Side chains at the interface of a minibinder and a Mor domain protein

The target is a Mor transcription activator domain-containing protein, or possibly one domain of it. The site is mostly helical, with hydrophobic side chains among charged ones, and the binder is an 88-residue minibinder.

Target sequence: MELSDETLQQIREMAAALLPPAEIAILISLPAGERSYFCDICRNHHHSPIYEAYHQGRLQTKFELRKTVIKLAKAGSPAAEPLADKYMKEQIIND

Starting binder: SPAELAVLAPQFKAAADRVIDRYEELKAKGQKTEEEKAEMKELIAKIDILVAGMQILIDYVDTPEDLVPDAEVERRVRTLRRMLRQVN

Here is the predicted structure of the unmutated complex.
Amino acid sequence: MELSDETLQQIREMAAALLPPAEIAILISLPAGERSYFCDICRNHHHSPIYEAYHQGRLQTKFELRKTVIKLAKAGSPAAEPLADKYMKEQIIND
Amino acid sequence: SPAELAVLAPQFKAAADRVIDRYEELKAKGQKTEEEKAEMKELIAKIDILVAGMQILIDYVDTPEDLVPDAEVERRVRTLRRMLRQVN
Repeated sequence: MELSDETLQQIREMAAALLPPAEIAILISLPAGERSYFCDICRNHHHSPIYEAYHQGRLQTKFELRKTVIKLAKAGSPAAEPLADKYMKEQIIND
Repeated sequence: SPAELAVLAPQFKAAADRVIDRYEELKAKGQKTEEEKAEMKELIAKIDILVAGMQILIDYVDTPEDLVPDAEVERRVRTLRRMLRQVN
């Protein structure tokens, strides 16, 4: 399945809005018979530009949320401090 | 639903930014009124609620998209909405 760069950008934006692949497939107007294959690509086809666009979108939101936790920890929240330490250690280890 | 979670994520980020900005403004003052001291205590409580909500959202993003049961998604939506009301 090959999609235009414009559609791949739409997938990134929709994934950043945390929409699941089934809803994205509908919003980009995929024929009903192709939607299950699209969802499988998002989950399992690590070399596909579709897989990459989907995961890039979700990762963008994850990083924005984690940055907000770090800001909350810097403001002095005792509840945020262990989470901020965990996230910073994960970046340093960088598996 | 997943769409409801999607709307809640930016609302939590906006609430966090608002609460952090006000807390940092008060923290920077050398002298505070009794009303400002009380406001700082409320902001600290709101920060704790926001941390809990952000953790729920991050855990959802880290979970493969189809592995969260519908009932659990709805439970997370209800919890996040309650938390957002407490900080707004």

All structures and outcomes here are computed predictions rather than measurements. Each mutant is made from, and compared with, the reference, the best design so far. Changes are always in the binder, and target residues are marked as such.

Binder D48 hydrogen-bonds to target S77, V51 rests against target L72, A79 and A80, and E65 touches target P21. Are D48N, V51A and E65D tolerated without loss of affinity?

Result: Yes, predicted affinity is about unchanged. N48 keeps the hydrogen bond, A51 loses target L72, and D65 forms a salt bridge with target R43.

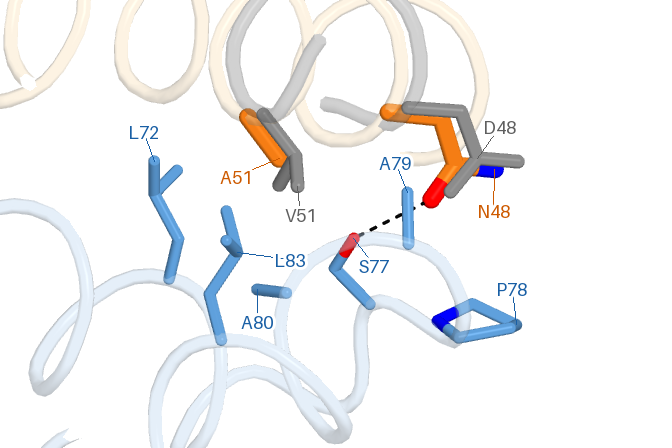
V51A and D48N near target L72, S77 and A80, with old side chains gray, new ones orange and target residues blue. Only one of the repeated predictions is pictured each time, with dashes for its possible hydrogen bonds; some don't hold up in repeat predictions, and the text doesn't count them.

Binder I47 lies against target L72 and S77, and E65 against target P21. What are I47M and E65D likely to do to binding?

Result: Likely enhance it, and this mutant becomes the reference. Flexible M47 also reaches target A75, while D65 adds target P20 and pairs with target R43. Either could contribute.

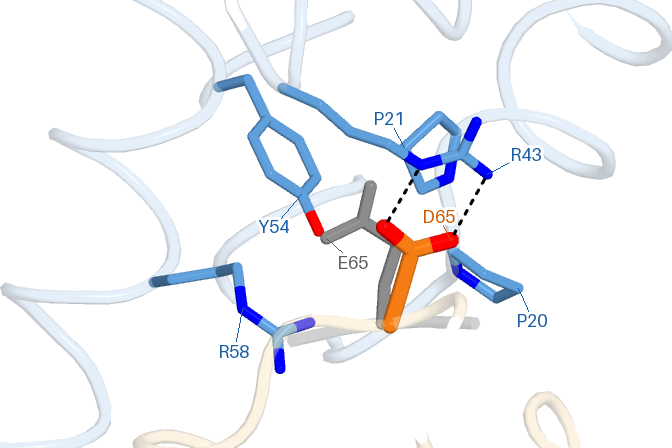
E65D beside target P20, P21 and R43.

Binder D48 and V51 meet the target stretch from S77 to A80, and D65 pairs with target R43. Do D48N, V51A and D65E make a better, worse or equivalent binder?

Result: Equivalent, as modelled. The hydrogen bond and salt bridge both survive. Either acid seems to serve at 65, hinting that M47 matters more to the preceding gain.

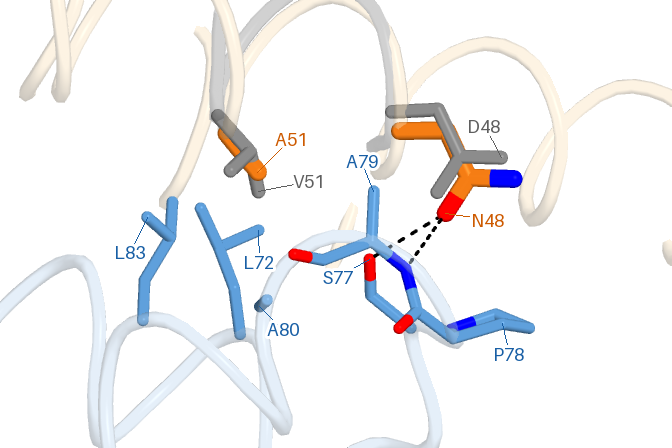
V51A and D48N near target S77, A79 and A80.

Binder V51 touches target L72, A79 and A80, and I58 touches target L65, R66 and Y87. With V51P and I58Q, is binding predicted to drop?

Result: No, it is predicted to stay level. Proline often strains helices, but here keeps valine's contacts. Q58 loses target R66, perhaps compensating with a hydrogen bond to target Y87.

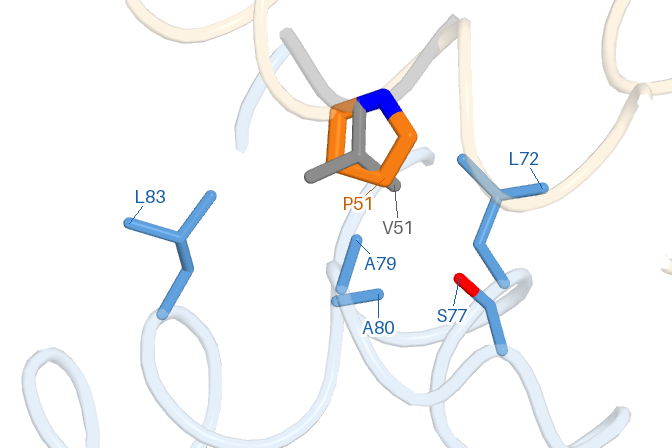
V51P facing target L72, A79 and A80.

Binder I44 grazes target G76 and P78, and D66 leans on target R43. Do I44T and D66N raise, lower or preserve binding?

Result: They are predicted to preserve it. T44 stays peripheral and N66 still meets target R43, so the charge at 66 appears dispensable.

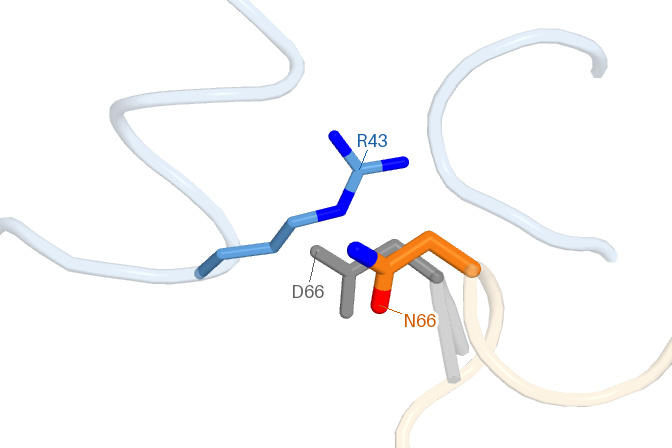
D66N beside target R43.

In the first helix, binder A6 touches target A17, and I20 touches target K71, L72 and A75. Are A6W and I20F tolerated?

Result: No, predicted affinity falls. Both rings keep those partners, but binder A16 loses target L72 and binder I58 loses target Y87. The added bulk may shift how the helices sit.

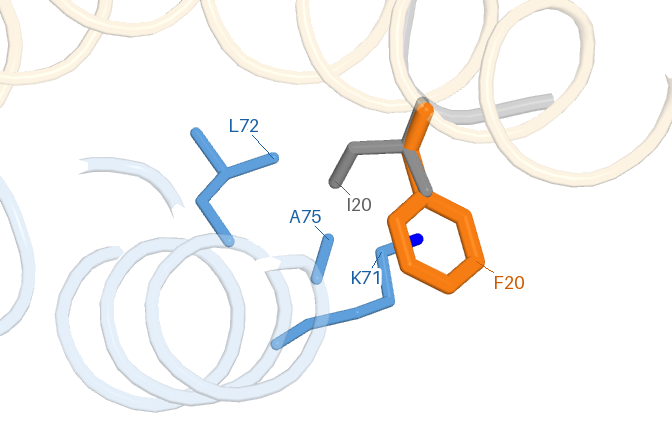
I20F against target K71, L72 and A75.

Binder I20 has those same three partners, while E24 only brushes target A75. What are I20V and E24K likely to do to binding?

Result: Likely nothing. V20 gives up target L72 and K24 finds no lasting partner, suggesting that this edge tolerates a little less packing.

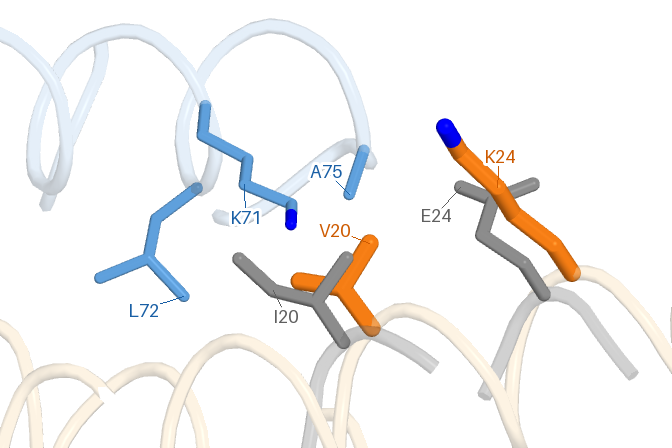
I20V and E24K near target K71, L72 and A75.

Binder D48 hydrogen-bonds to target S77, D62 forms a salt bridge with target K62, and T63 skims target R58. Are D48T, D62Y and T63Y better, worse or equivalent?

Result: A far worse binder, by prediction. The hydrogen bond and salt bridge both vanish, and a new bond from Y62 to target E90 apparently cannot replace them.

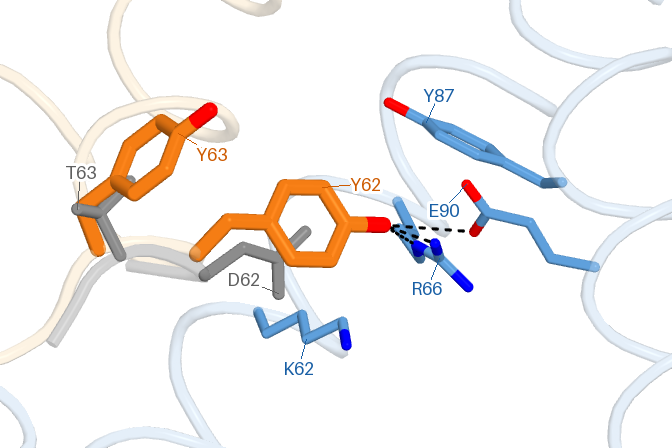
D62Y and T63Y near target K62 and E90.

Binder A16 touches target L72, and E24 scarcely reaches target A75. Given A16V and E24Y, is binding predicted to drop?

Result: No, it is predicted to hold steady. V16 adds target T68 and Y24 settles against target A75, so extra contact need not bring a benefit.

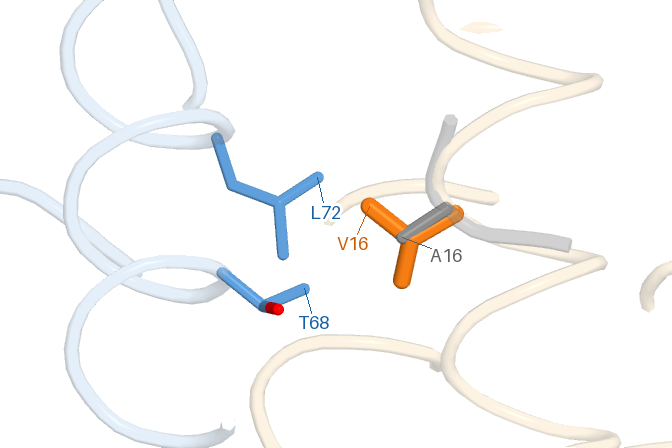
A16V beside target T68 and L72.

Binder D48 bonds to target S77, I58 covers target L65, R66 and Y87, and the Y60 backbone bonds to target R58. Do D48L, I58T and Y60G raise, lower or preserve binding?

Result: They lower predicted binding sharply. Leucine cannot supply the side-chain hydrogen bond, and short T58 hardly reaches its neighbors. G60 keeps the backbone bond but may loosen the helix. All three could share the cost.

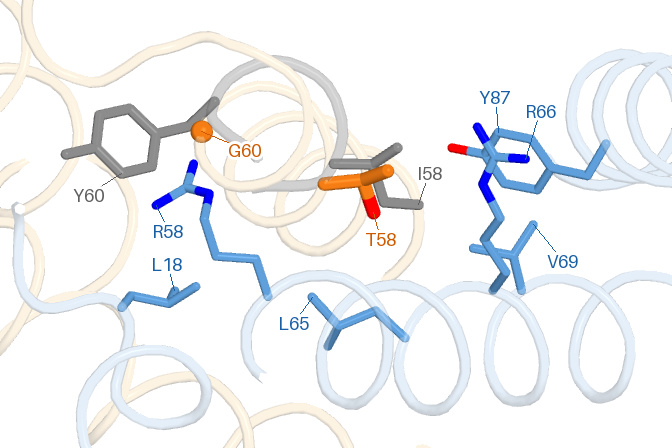
I58T and Y60G near target R58, L65, R66 and Y87.

Binder V61 sits against target L18 and R58, and D62 pairs with target K62. Are V61L and D62L tolerated?

Result: No, much predicted affinity is lost. L61 adds target T61 and K62, but L62 can only touch the lysine without pairing with its charge. The missing salt bridge is the likelier cause.

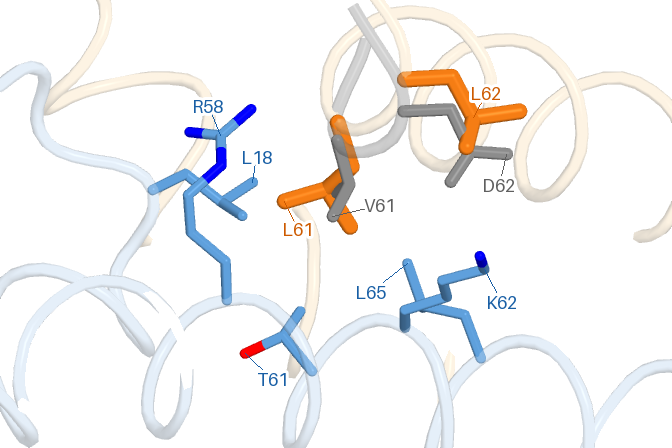
V61L and D62L near target L18, R58 and K62.

Binder V51 contacts target L72, A79 and A80, while loop residues D65 and D66 both meet target R43. What are V51A, D65P and D66G likely to do to binding?

Result: Likely nothing. A51 loses target L72, P65 lies against target P21 and Y54, and G66 has no stable contact. The loop's acids appear optional.

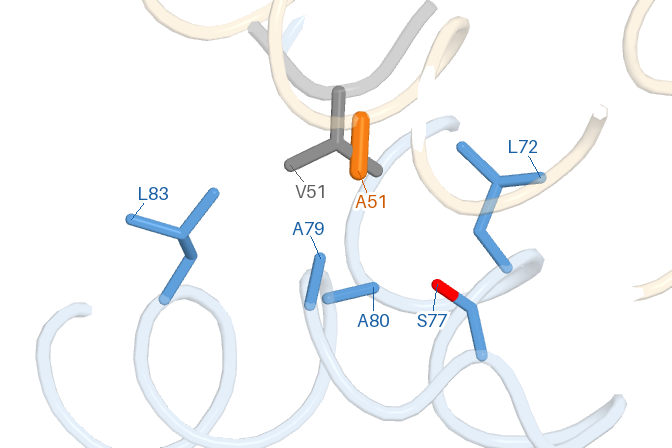
V51A facing target L72, A79 and A80.

Binder D48 bonds to target S77, and V61 touches target L18 and R58. Do D48N and V61I give a better, worse or equivalent binder?

Result: Equivalent, as computed. N48 keeps its bond and adds one to the backbone of target A79. I61 extends to target T61 and K62 without evident benefit.

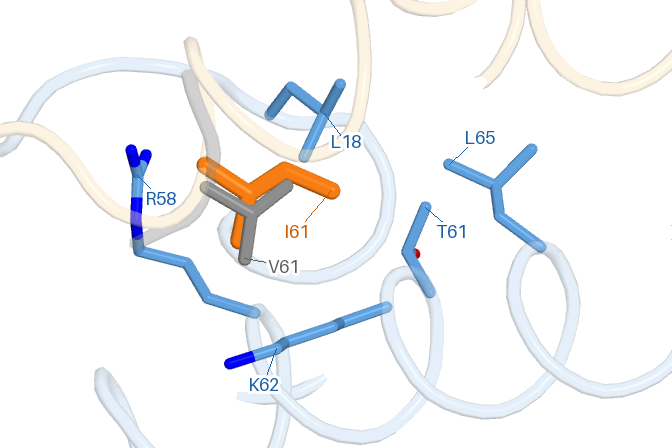
V61I among target L18, R58, T61 and K62.

Binder K13 grazes target E64 and T68, and V51 meets target L72, A79 and A80. Assuming K13I and V51A, is binding predicted to drop?

Result: No, it is predicted to rise, and both changes enter the reference. I13 rests on target E64 and L65, A51 keeps only target A80, and binder Q55 gains a hydrogen bond to target Y87. The pair may let the helices seat better, though neither change is tested alone.

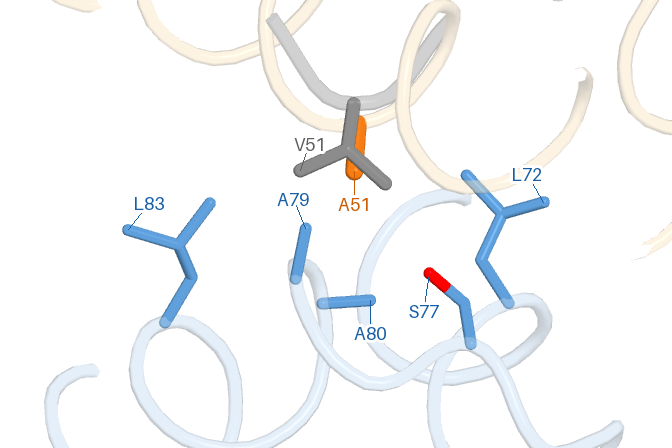
V51A near target L72, A80 and L83.

Binder I58 lies among target K62, L65, R66 and Y87, with V61 against target L18 and R58. Do I58R and V61Q raise, lower or preserve binding?

Result: They greatly lower predicted binding. The new arginine pairs with target E90 but approaches the like charge of target R66. Q61 puts a polar group by target L18, and binder D62 loses its salt bridge. Each plausibly hurts.

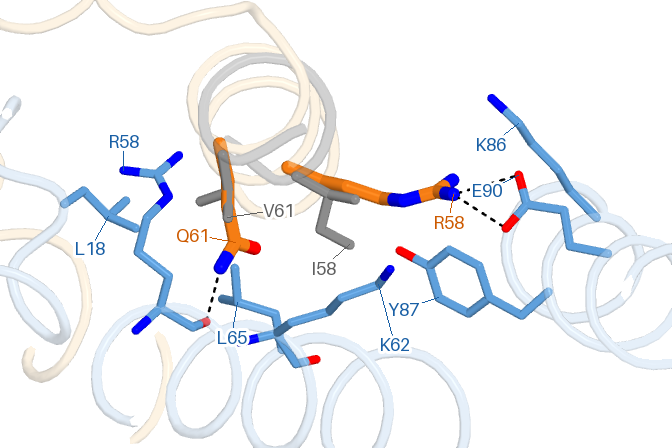
I58R and V61Q near target L18, K62, Y87 and E90.

Binder A6 touches target A17, D17 forms a salt bridge with target K71, and V61 meets target L18 and R58. Are A6G, D17N and V61I tolerated?

Result: Yes, and predicted affinity improves greatly, making this the reference. G6 hardly contacts the target, N17 hydrogen-bonds to target K71, I61 adds target T61 and K62, and binder Y60 gains target L18. V61I makes the same contacts in an earlier tie, so these do not fully explain the gain.

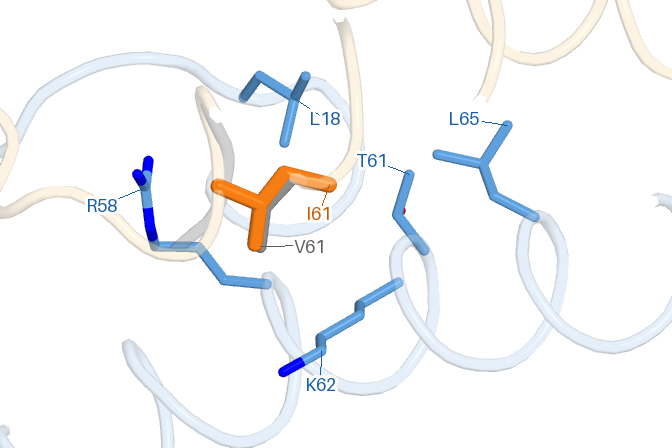
V61I beside target L18, R58, T61 and K62.

Binder I13 contacts target E64 and L65, and I44 contacts target P78. What are I13S and I44L likely to do to binding?

Result: Likely nothing. Both new residues make only glancing contact, which argues against isoleucine's packing at 13 being essential.

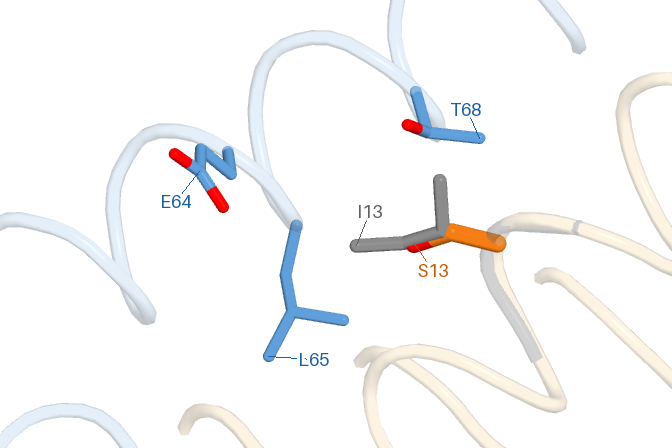
I13S near target E64, L65 and T68.

Binder I58 and I61 both touch target K62 among other partners, and D65 pairs with target R43. Are I58V, I61Q and D65V better, worse or equivalent?

Result: A far worse binder, as modelled. V58 loses target K62 and R66, Q61 loses packing against target R58 and T61, and V65 forms no salt bridge. Binder D62 switches from target K62 to R66. Disruption around that lysine is a likely cause.

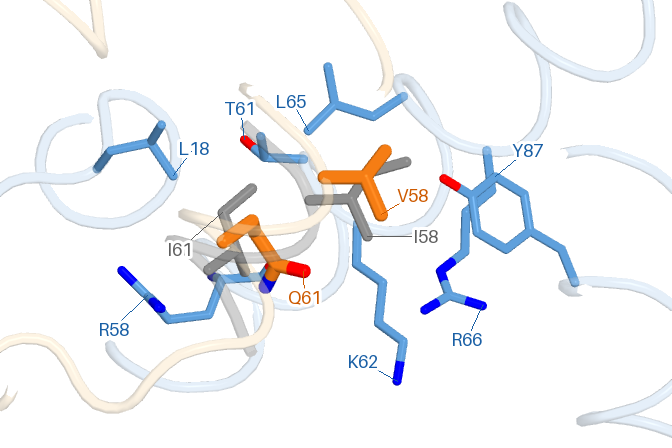
I61Q and I58V near target L18, K62, R66 and Y87.

The best design overall carries A6G, K13I, D17N, I47M, V51A, V61I and E65D. Its modelled interface is confident, and it is predicted to bind far better than the start.

Final binder: SPAELGVLAPQFIAAANRVIDRYEELKAKGQKTEEEKAEMKELIAKMDILAAGMQILIDYIDTPDDLVPDAEVERRVRTLRRMLRQVN

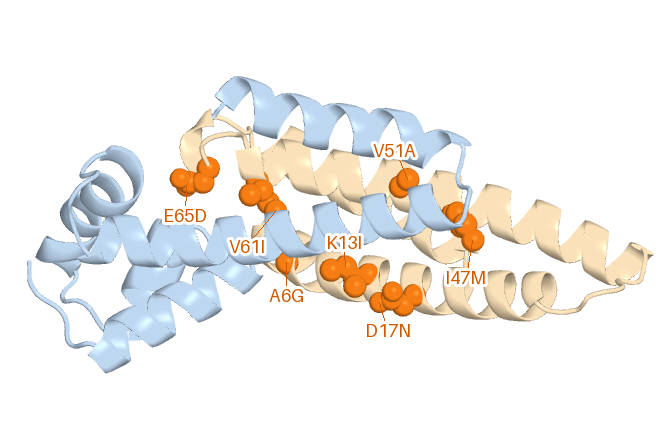
The final complex, with the target pale blue, the binder pale orange and side chains that differ from the start as orange spheres.

What, then, does this target want? The predictions favor a hydrophobic face on the binder's second helix: M47 against target L72 and A75, M54 (never varied) against target L65 and V69, and isoleucines at 58 and 61 around target K62. They also favor two polar anchors, aspartate at 62 for target K62 and aspartate or asparagine at 48 for target S77. Every large predicted loss breaks one of these, though always alongside other changes.

On the first helix, the predictions favor a small residue at 6, a modest aliphatic one at 20 and a polar partner for target K71 at 17. Binder positions 13, 24, 44, 51, 65 and 66 allow some variety, and 58 accepts glutamine. They disfavor combinations that put aromatic rings at both 6 and 20, arginine or a shorter side chain at 58, glutamine at 61, or hydrophobic residues in place of the anchors.